User: The target is a GP-PDE domain-containing protein from unclassified Candidatus Omnitrophota, possibly just one domain of it: MVELDVQVTLDGRLVIFHDKRLERTTDGRGVLTHTRYADAARLDAGGWFHPRFSGERILLVSQALRRIPPRMGVNLELKRTAAPRPLIRRLLRLLRHVPKQRRILLSSFDPGLIRLAASSRRPRALICRAQPDRSLRQAIRLGCAAWHPFHTLVTPRRVAAAHAAGLRVHAWTVDEVRAARRLTRMGVDGIFTNDPARLARISR

The starting nanobody is: EVQLQASGGGLVQAGGSLRLSCAASRSLSDFIILGWYRQAPGKQRELVASILRGGRKNYPDSVKGRFAISRDNAENTVYLQMNSLKPEDTAVYYCNTIDDDLDAFWGQGTQVTVSS

This is the structural model for those sequences.
């Protein structure tokens, strides 16, 4: 499953973009939610990383979904935004055209976005960096299919409570072998990693 | 303190049915999760059914379609209806509750034995 960071432009278009502001990863300036899609689409989104990627563009979510194989699951991370209702309205419209068989997971740090996304009828996950017990209770109340805690917040008690509520637990970001083994013993259902080849050798 | 009293276990032939009951000493609304677990000799305790405060029910694939959890809030009682029982379902069955602080409370076990 691949993860895509989803945001909304001033004119209500869904784009793949991580930051609130354009300056770190593009040649543009300003806040993405205050930028029209036509203007955002002109920006160079690759040159910041390396000059050989100069000319890479900010993609629409719809463009990214066409490029990803239909068998590959997609985790759409809904980024916190000043425009939550416009984001969700456009997301719901987009998802009406995506086959139900395509594995789409909607995730967010923002429980408000997860609540608003309930009518999509797609599985949802709440991402947790802090206050794990409160976050897990929120994931249960919201009817999430999964809970995505930062790996240091995982305990056997929390895994047991999540499983009792029918939630899967996916820990992030796990790049160390010892951490991956410890989480597996606790019953974690999956991990997010930057180095899947290294961890694949362990899990066989 | 929470007191949970499980009952309804016994010996049954394969293909038969049993209904387990778990009477709680407090209102079931005090808990976010109500559950039934089982433990066979030499195995880890495993979840077989849960029901959330909002009514959503969860089952592992091994019992889905055969077991049904329900509750009676007026009687403070949780039930497990077990149908199409198999010898593999032989275990001690425990009820449990989880409160808003994620603290778990366990009842005494009741033995279920399924003969071939």
């Amino acid at each position: 499953m691949v993860e895509l960071d989803v945001q909304v432009t001033l004119d209500g278009r869904l784009v793949i973009f991580h930051d609130k502001r354009l300056e770190r990863t593009t040649d543009g300036r300003g806040v993405l939610t205050h930028t029209r899609y036509a203007d955002a689409a002109r920006l160079d989104a690759g040159g910041w990383f390396h000059p050989r990627f100069s000319g890479e563009r900010i993609l629409l979510v719809s463009q990214a979904l066409r490029r990803i194989p239909p068998r590959m699951g997609v985790n759409l991370e809904l980024k916190r935004t000043a425009a939550p209702r416009p984001l969700i309205r456009r997301l719901l419209r987009l998802l009406r055209h995506v086959p139900k068989q395509r594995r789409i997971l909607l995730s967010s740090f923002d429980p408000g976005l997860i609540r608003l996304a309930a009518s999509s009828r797609r599985p949802r996950a709440l991402i947790c960096r802090a206050q794990p017990d409160r976050s897990l209770r929120q994931a249960i109340r919201l009817g999430c299919a999964a809970w995505h805690p930062f790996h240091t917040l995982v305990t056997p008690r929390r895994v047991a409570a999540a499983h009792a509520a029918g939630l899967r637990v996916h820990a992030w970001t796990v790049d160390e072998v010892r951490a991956a083994r410890r989480l597996t013993r606790m019953g974690v259902d999956g991990i997010f990693t930057n180095d899947p080849a290294r961890l694949a050798r362990i899990s066989r | 303190e929470v007191q949970l009293q499980a009952s309804g276990g016994g010996l049954v032939q394969a293909g038969g049915s049993l209904r387990l009951s778990c009477a709680a000493s407090r209102s079931l609304s005090d808990f976010i999760i109500l559950g039934w677990y089982r433990q066979a000799p030499g195995k880890q305790r495993e979840l077989v059914a849960s029901i959330l405060r909002g009514g959503r029910k969860n089952y592992p694939d091994s019992v889905k379609g055969r077991f049904a959890i329900s509750r009676d809030n007026a009687e403070n009682t949780v039930y497990l209806q077990m149908n199409s029982l198999k010898p593999e379902d032989t275990a001690v069955y425990y009820c449990n509750t989880i409160d808003d602080d994620l603290d778990a409370f366990w009842g005494q076990g009741t033995q279920v034995t399924v003969s071939s």

Where do they meet?

Expert: On a helical patch. Numbering each chain sequentially, the nanobody's CDR1 and CDR2 gather around target A164 and A165, while CDR3 reaches target D133, R137, R157 and A161. All structures and outcomes here are computed, with no binding measured.

User: What does N58F do? That CDR2 asparagine hydrogen-bonds to the target's A165 backbone.

Expert: Predicted affinity holds steady, so the starting design remains the current lead. F58 rests against target A165 and G166, perhaps making up for the lost bond.

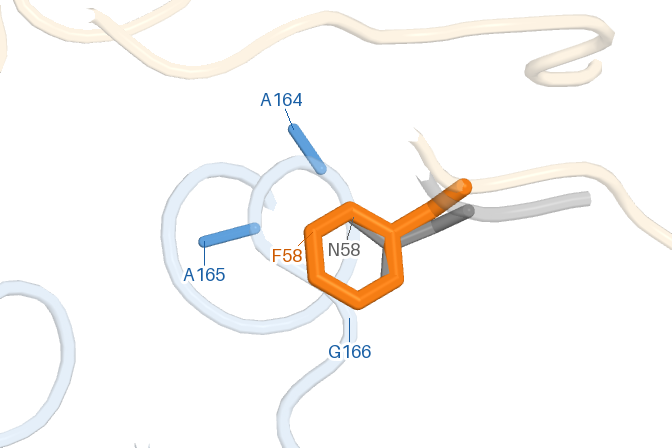
N58F beside target A164, A165 and G166, with the old side chain gray, the new one orange and the target blue. The close-ups each come from a single predicted structure, whose polar contacts are dashed; the description keeps to bonds found in a majority of the models.

User: And I33V+R56D? I33 in CDR1 covers target A161, A164 and A165, and R56 in CDR2 bonds to the A165 backbone.

Expert: The pair comes out behind in the prediction. V33 misses A161 and D56 makes no lasting contact, though framework L47 picks up target A164. Either mutation could be responsible.

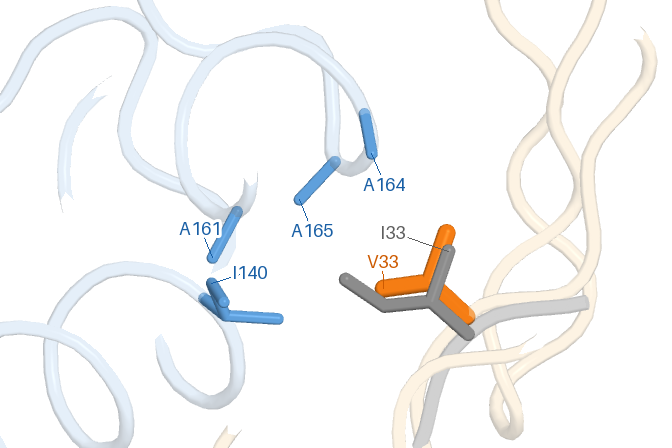
I33V with target I140, A161, A164 and A165.

User: S50 in CDR2 hydrogen-bonds to the target's A164 backbone. What about S50Y?

Expert: It is far less likely to bind, by the model, which finds no reliable pose. A ring probably cannot fit where serine sits so close to the backbone.

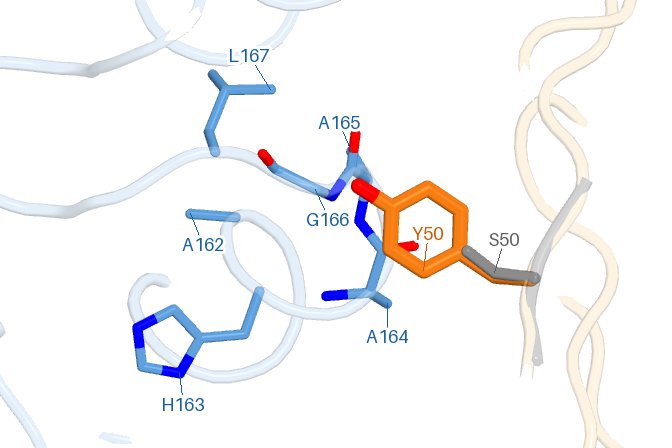
S50Y, laid onto the earlier pose, with target A162 through L167.

User: How does D101Q+D103N fare in CDR3? D101's backbone bonds to target R157, which D103 only grazes.

Expert: Predicted affinity rises, making this the current lead. Q101 brushes target D133, and N103 has no stable partner. Those contacts don't explain the gain; shedding two negative charges may help, but neither mutation is isolated.

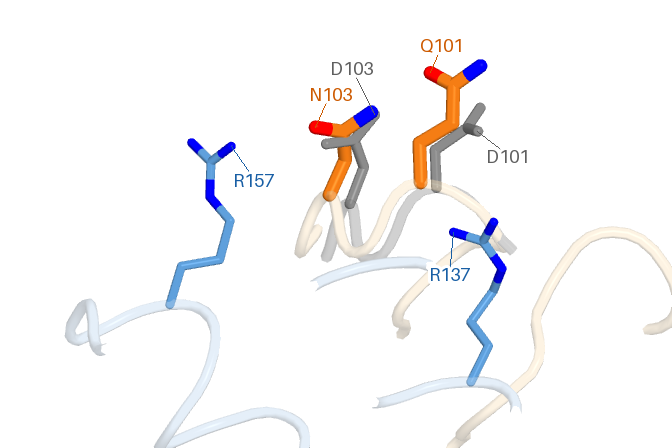
D101Q+D103N with target R137 and R157.

User: What about N58F in this background, where N58 lies against target G166?

Expert: The prediction is again level. F58 covers target A165 and G166, apparently without adding much.

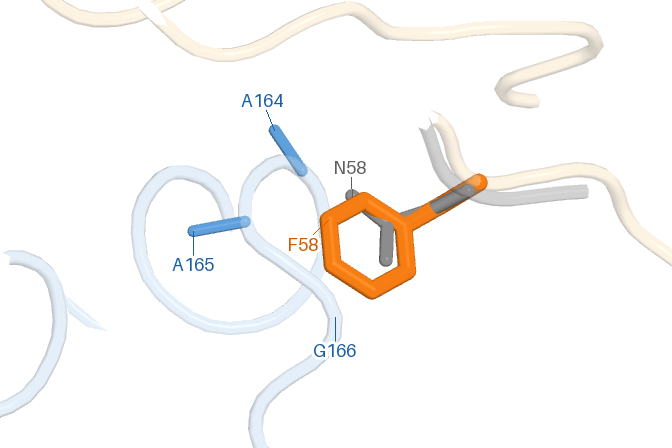
N58F with target A164, A165 and G166.

User: And R56K+D100S? R56 now skims target I140 and G143, and D100 in CDR3 bonds through its backbone to target R137.

Expert: The model sees little difference, so the current lead stays. K56 keeps the positive charge and grazes target A165. S100 retains the bond, which needs no particular side chain.

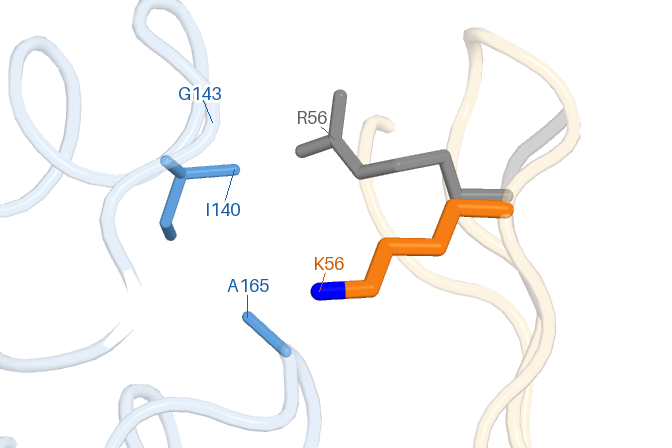
R56K with target I140, G143 and A165.

User: Suppose R56L replaces that lightly touching arginine.

Expert: That gives a predicted loss. L56 finds no steady partner, although N58 regains its bond to the target's A165 backbone. Taken with the lysine and aspartate designs, this suggests position 56 prefers a long, positive side chain.

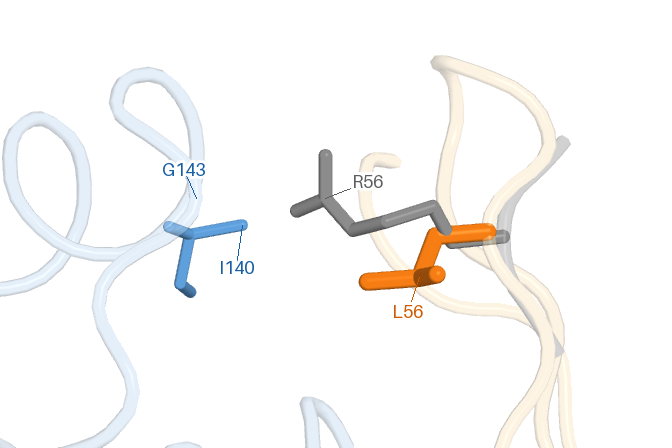
R56L with target I140 and G143.

User: Next is I33V+L52Y. I33 touches target A164 and A165, and L52 in CDR2 touches A165.

Expert: Predicted affinity falls sharply. V33 keeps only A165, while Y52 meets target I140 and bonds to the A165 backbone. Framework Y37 gains bonds to the target's H163 and A164 backbones, but S50 loses its bond and N58 leaves G166. The ring may pry CDR2 out of place, though V33 could contribute.

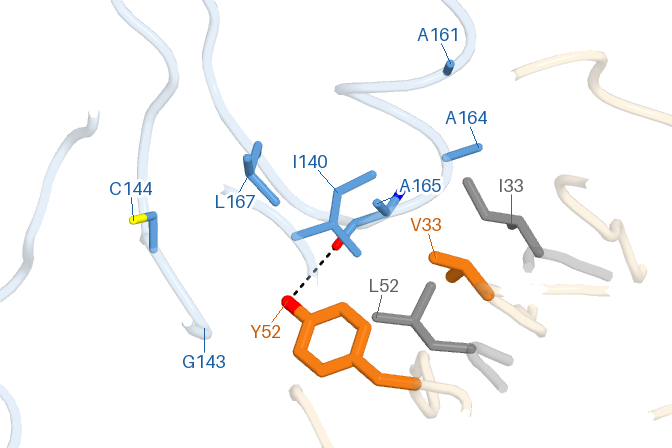
I33V+L52Y with target residues including I140, A161, A164 and A165.

User: What does N58Y do where asparagine meets target G166?

Expert: It ties with the current lead in the prediction. Y58 also rests on G166, so this position seems to have room for a ring.

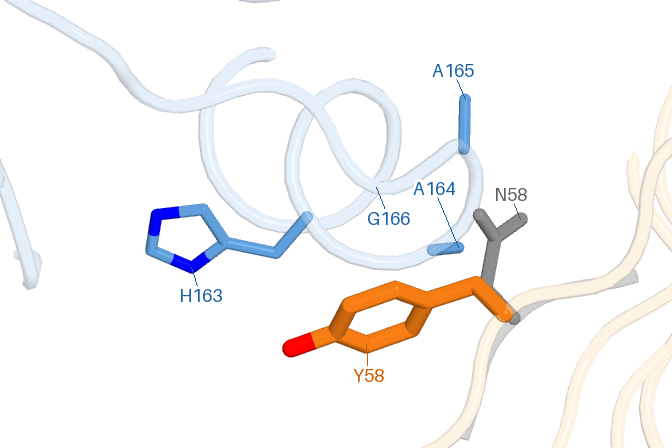
N58Y with target H163 through G166.

User: And S50M, replacing the serine bonded to target A164?

Expert: The predicted loss is large, and the pose shifts. M50 contacts target A165, I33 moves from A164 to I140, and Y37 takes up A164, while L52 and N58 lose their contacts. As with tyrosine, the likely trouble is bulk in place of a short hydrogen-bond donor.

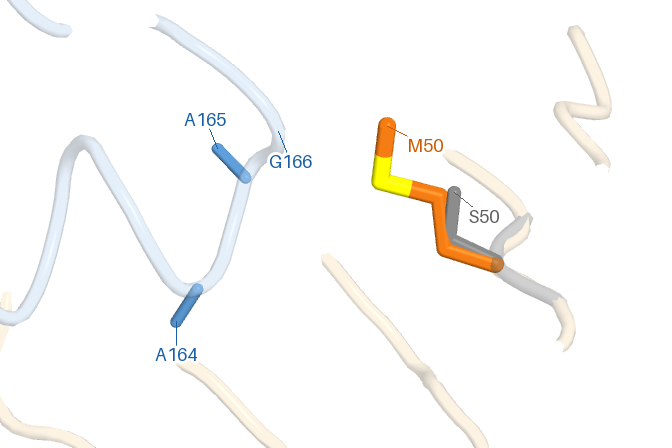
S50M, with the old binder laid onto the new pose, beside target A164, A165 and G166.

User: L52 leans on target A165. How does L52V compare?

Expert: It comes out ahead in the prediction and becomes the current lead. V52 touches both I140 and A165, and the nanobody's L102 gains target R157. A compact, branched side chain may let the surfaces settle closer.

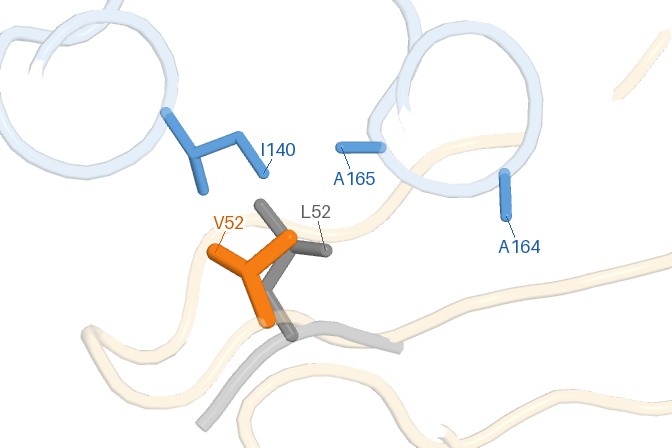
L52V with target I140, A164 and A165.

User: What about L102F? That CDR3 leucine contacts target D133, R157 and A161.

Expert: It is more likely to bind, by the model, and takes over as the current lead. F102 keeps those partners and adds L136 and R137, while I32 in CDR1 gains target R137 and I140. The broad ring probably fills the space between the helices better.

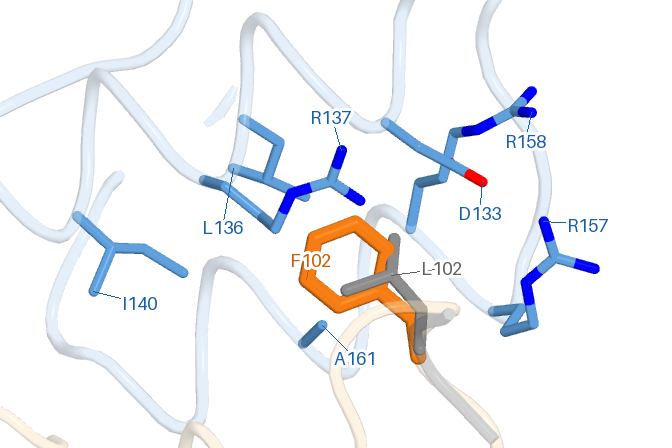
L102F with target D133, L136, R137, R157 and A161.

User: And V52F+F102S? V52 touches target I140 and A165, and F102 has the contacts just described.

Expert: The model scores it far below the current lead. F52 trades A165 for target R141, and S102 reaches only R157 and R158. I32 loses I140, and R56 loses a bond to the A165 backbone. Crowding at 52 and a gap at 102 are both plausible causes.

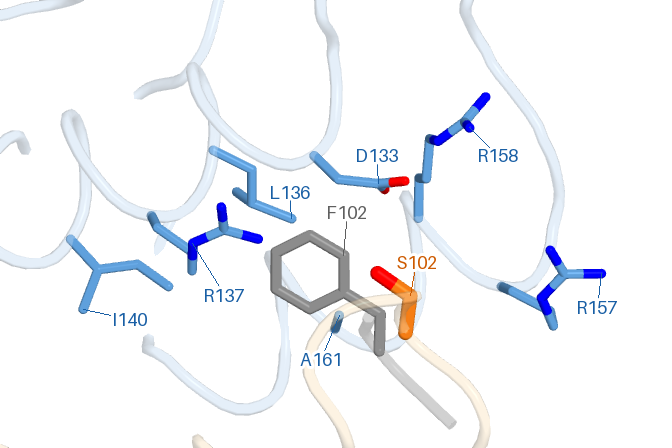
F102S with target D133, L136, R137, R157, R158 and A161.

User: What about I33E+N58W? I33 covers target A161, A164 and A165, while N58 bonds to the A165 backbone and touches G166.

Expert: Predicted affinity drops steeply, with no dependable pose. Burying a charge against alanines is the likelier problem, since position 58 tolerates other rings, but tryptophan may also be too large.

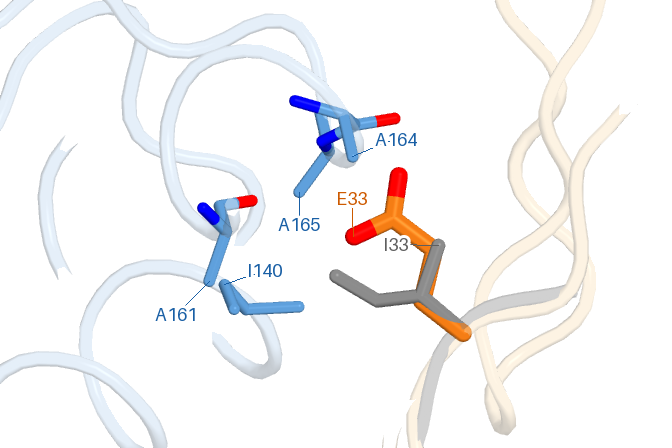
I33E, laid onto the earlier pose, with target I140, A161, A164 and A165.

User: F102Y adds a hydroxyl to the ring lying between target D133 and R157. What happens?

Expert: It comes out behind in the prediction. Y102 keeps the ring's contacts and bonds to the target's D133 and R137 backbones, but I32 loses R137 and I140, and D100 stops packing against R137. Accommodating the hydroxyl may push these neighbors away.

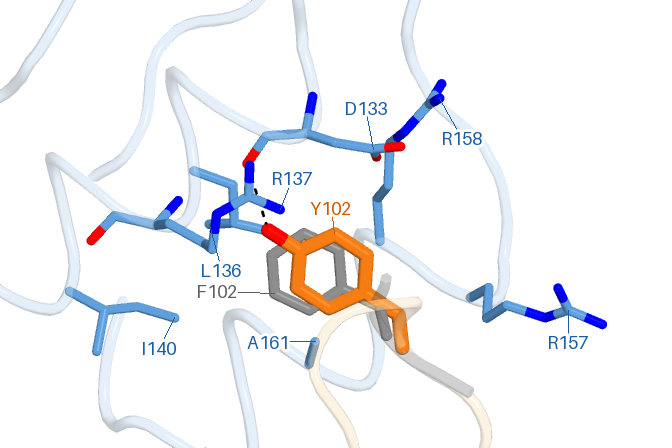
F102Y with target D133, L136, R137, I140, R157 and A161.

User: And N58T+F102L? N58 holds target A165 and G166, and F102 spans both helices.

Expert: The result is a predicted loss. T58 keeps G166 without the bond to A165, L102 touches only D133 and R157, and I32 leaves I140. Reversing L102F probably explains at least part of it.

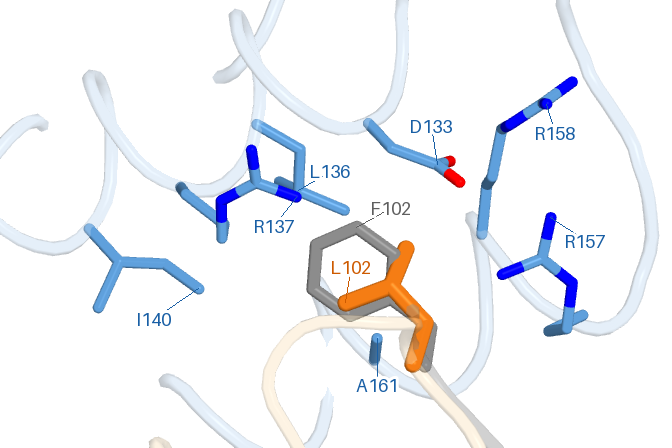
F102L with target D133, L136, R137, I140, R157 and A161.

User: How about I98V+F102L? I98 in CDR3 rests on target A161, as does F102.

Expert: This scores below the current lead in the model. V98 has no stable contact, and L102 again reaches only D133 and R157. Both withdraw from A161, so the cost of I98V alone is unclear.

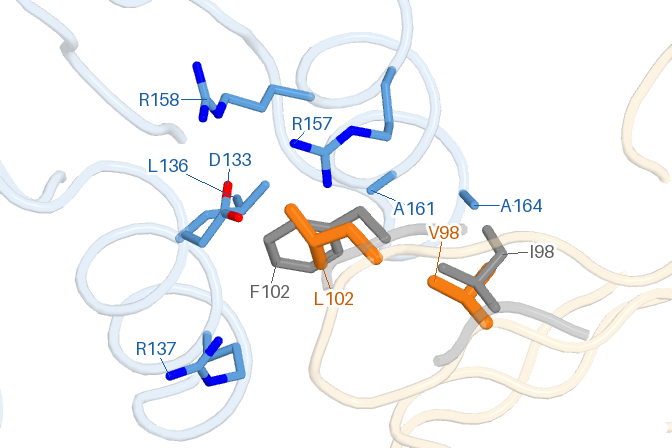
I98V+F102L with target D133, L136, R137, R157 and A161.

User: Which design is best overall?

Expert: The one carrying L52V+D101Q+L102F+D103N. Its modelled interface is confident, and it is far more likely to bind than the starting design, by the model.

Its sequence is: EVQLQASGGGLVQAGGSLRLSCAASRSLSDFIILGWYRQAPGKQRELVASIVRGGRKNYPDSVKGRFAISRDNAENTVYLQMNSLKPEDTAVYYCNTIDDQFNAFWGQGTQVTVSS

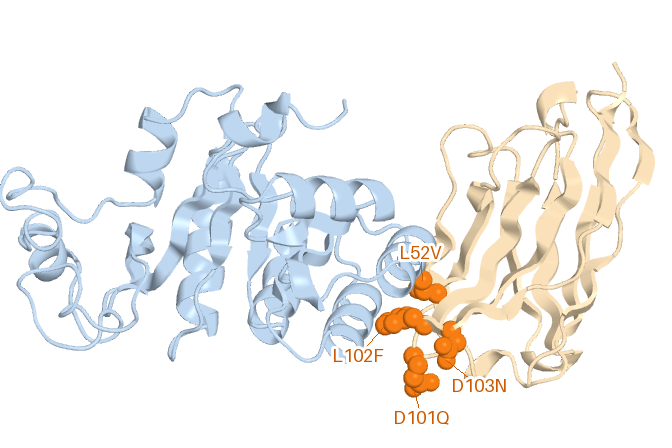
The final complex, with the target pale blue, the nanobody pale orange and the mutated side chains as orange spheres.

User: What does this target want from a binder?

Expert: The predictions favor close hydrophobic packing, supported by hydrogen bonds to the target's backbone. On the nanobody, that means phenylalanine at 102 among target D133, L136, R137, R157 and A161, and valine at 52 against I140 and A165. The best design keeps isoleucines at 32, 33 and 98, covering I140 and the alanines.

They also favor serine at 50 for the A164 backbone, a long positive residue at 56, and neutral amides at 101 and 103 as a pair. Position 58 accepts asparagine, phenylalanine or tyrosine, and 100 appears flexible too.

The clearest things to avoid are bulk at 50, leucine at 56, and tyrosine or a smaller residue at 102. Rings at 52 and a shorter or charged residue at 33 also look unfavorable, though that evidence comes only from paired mutations.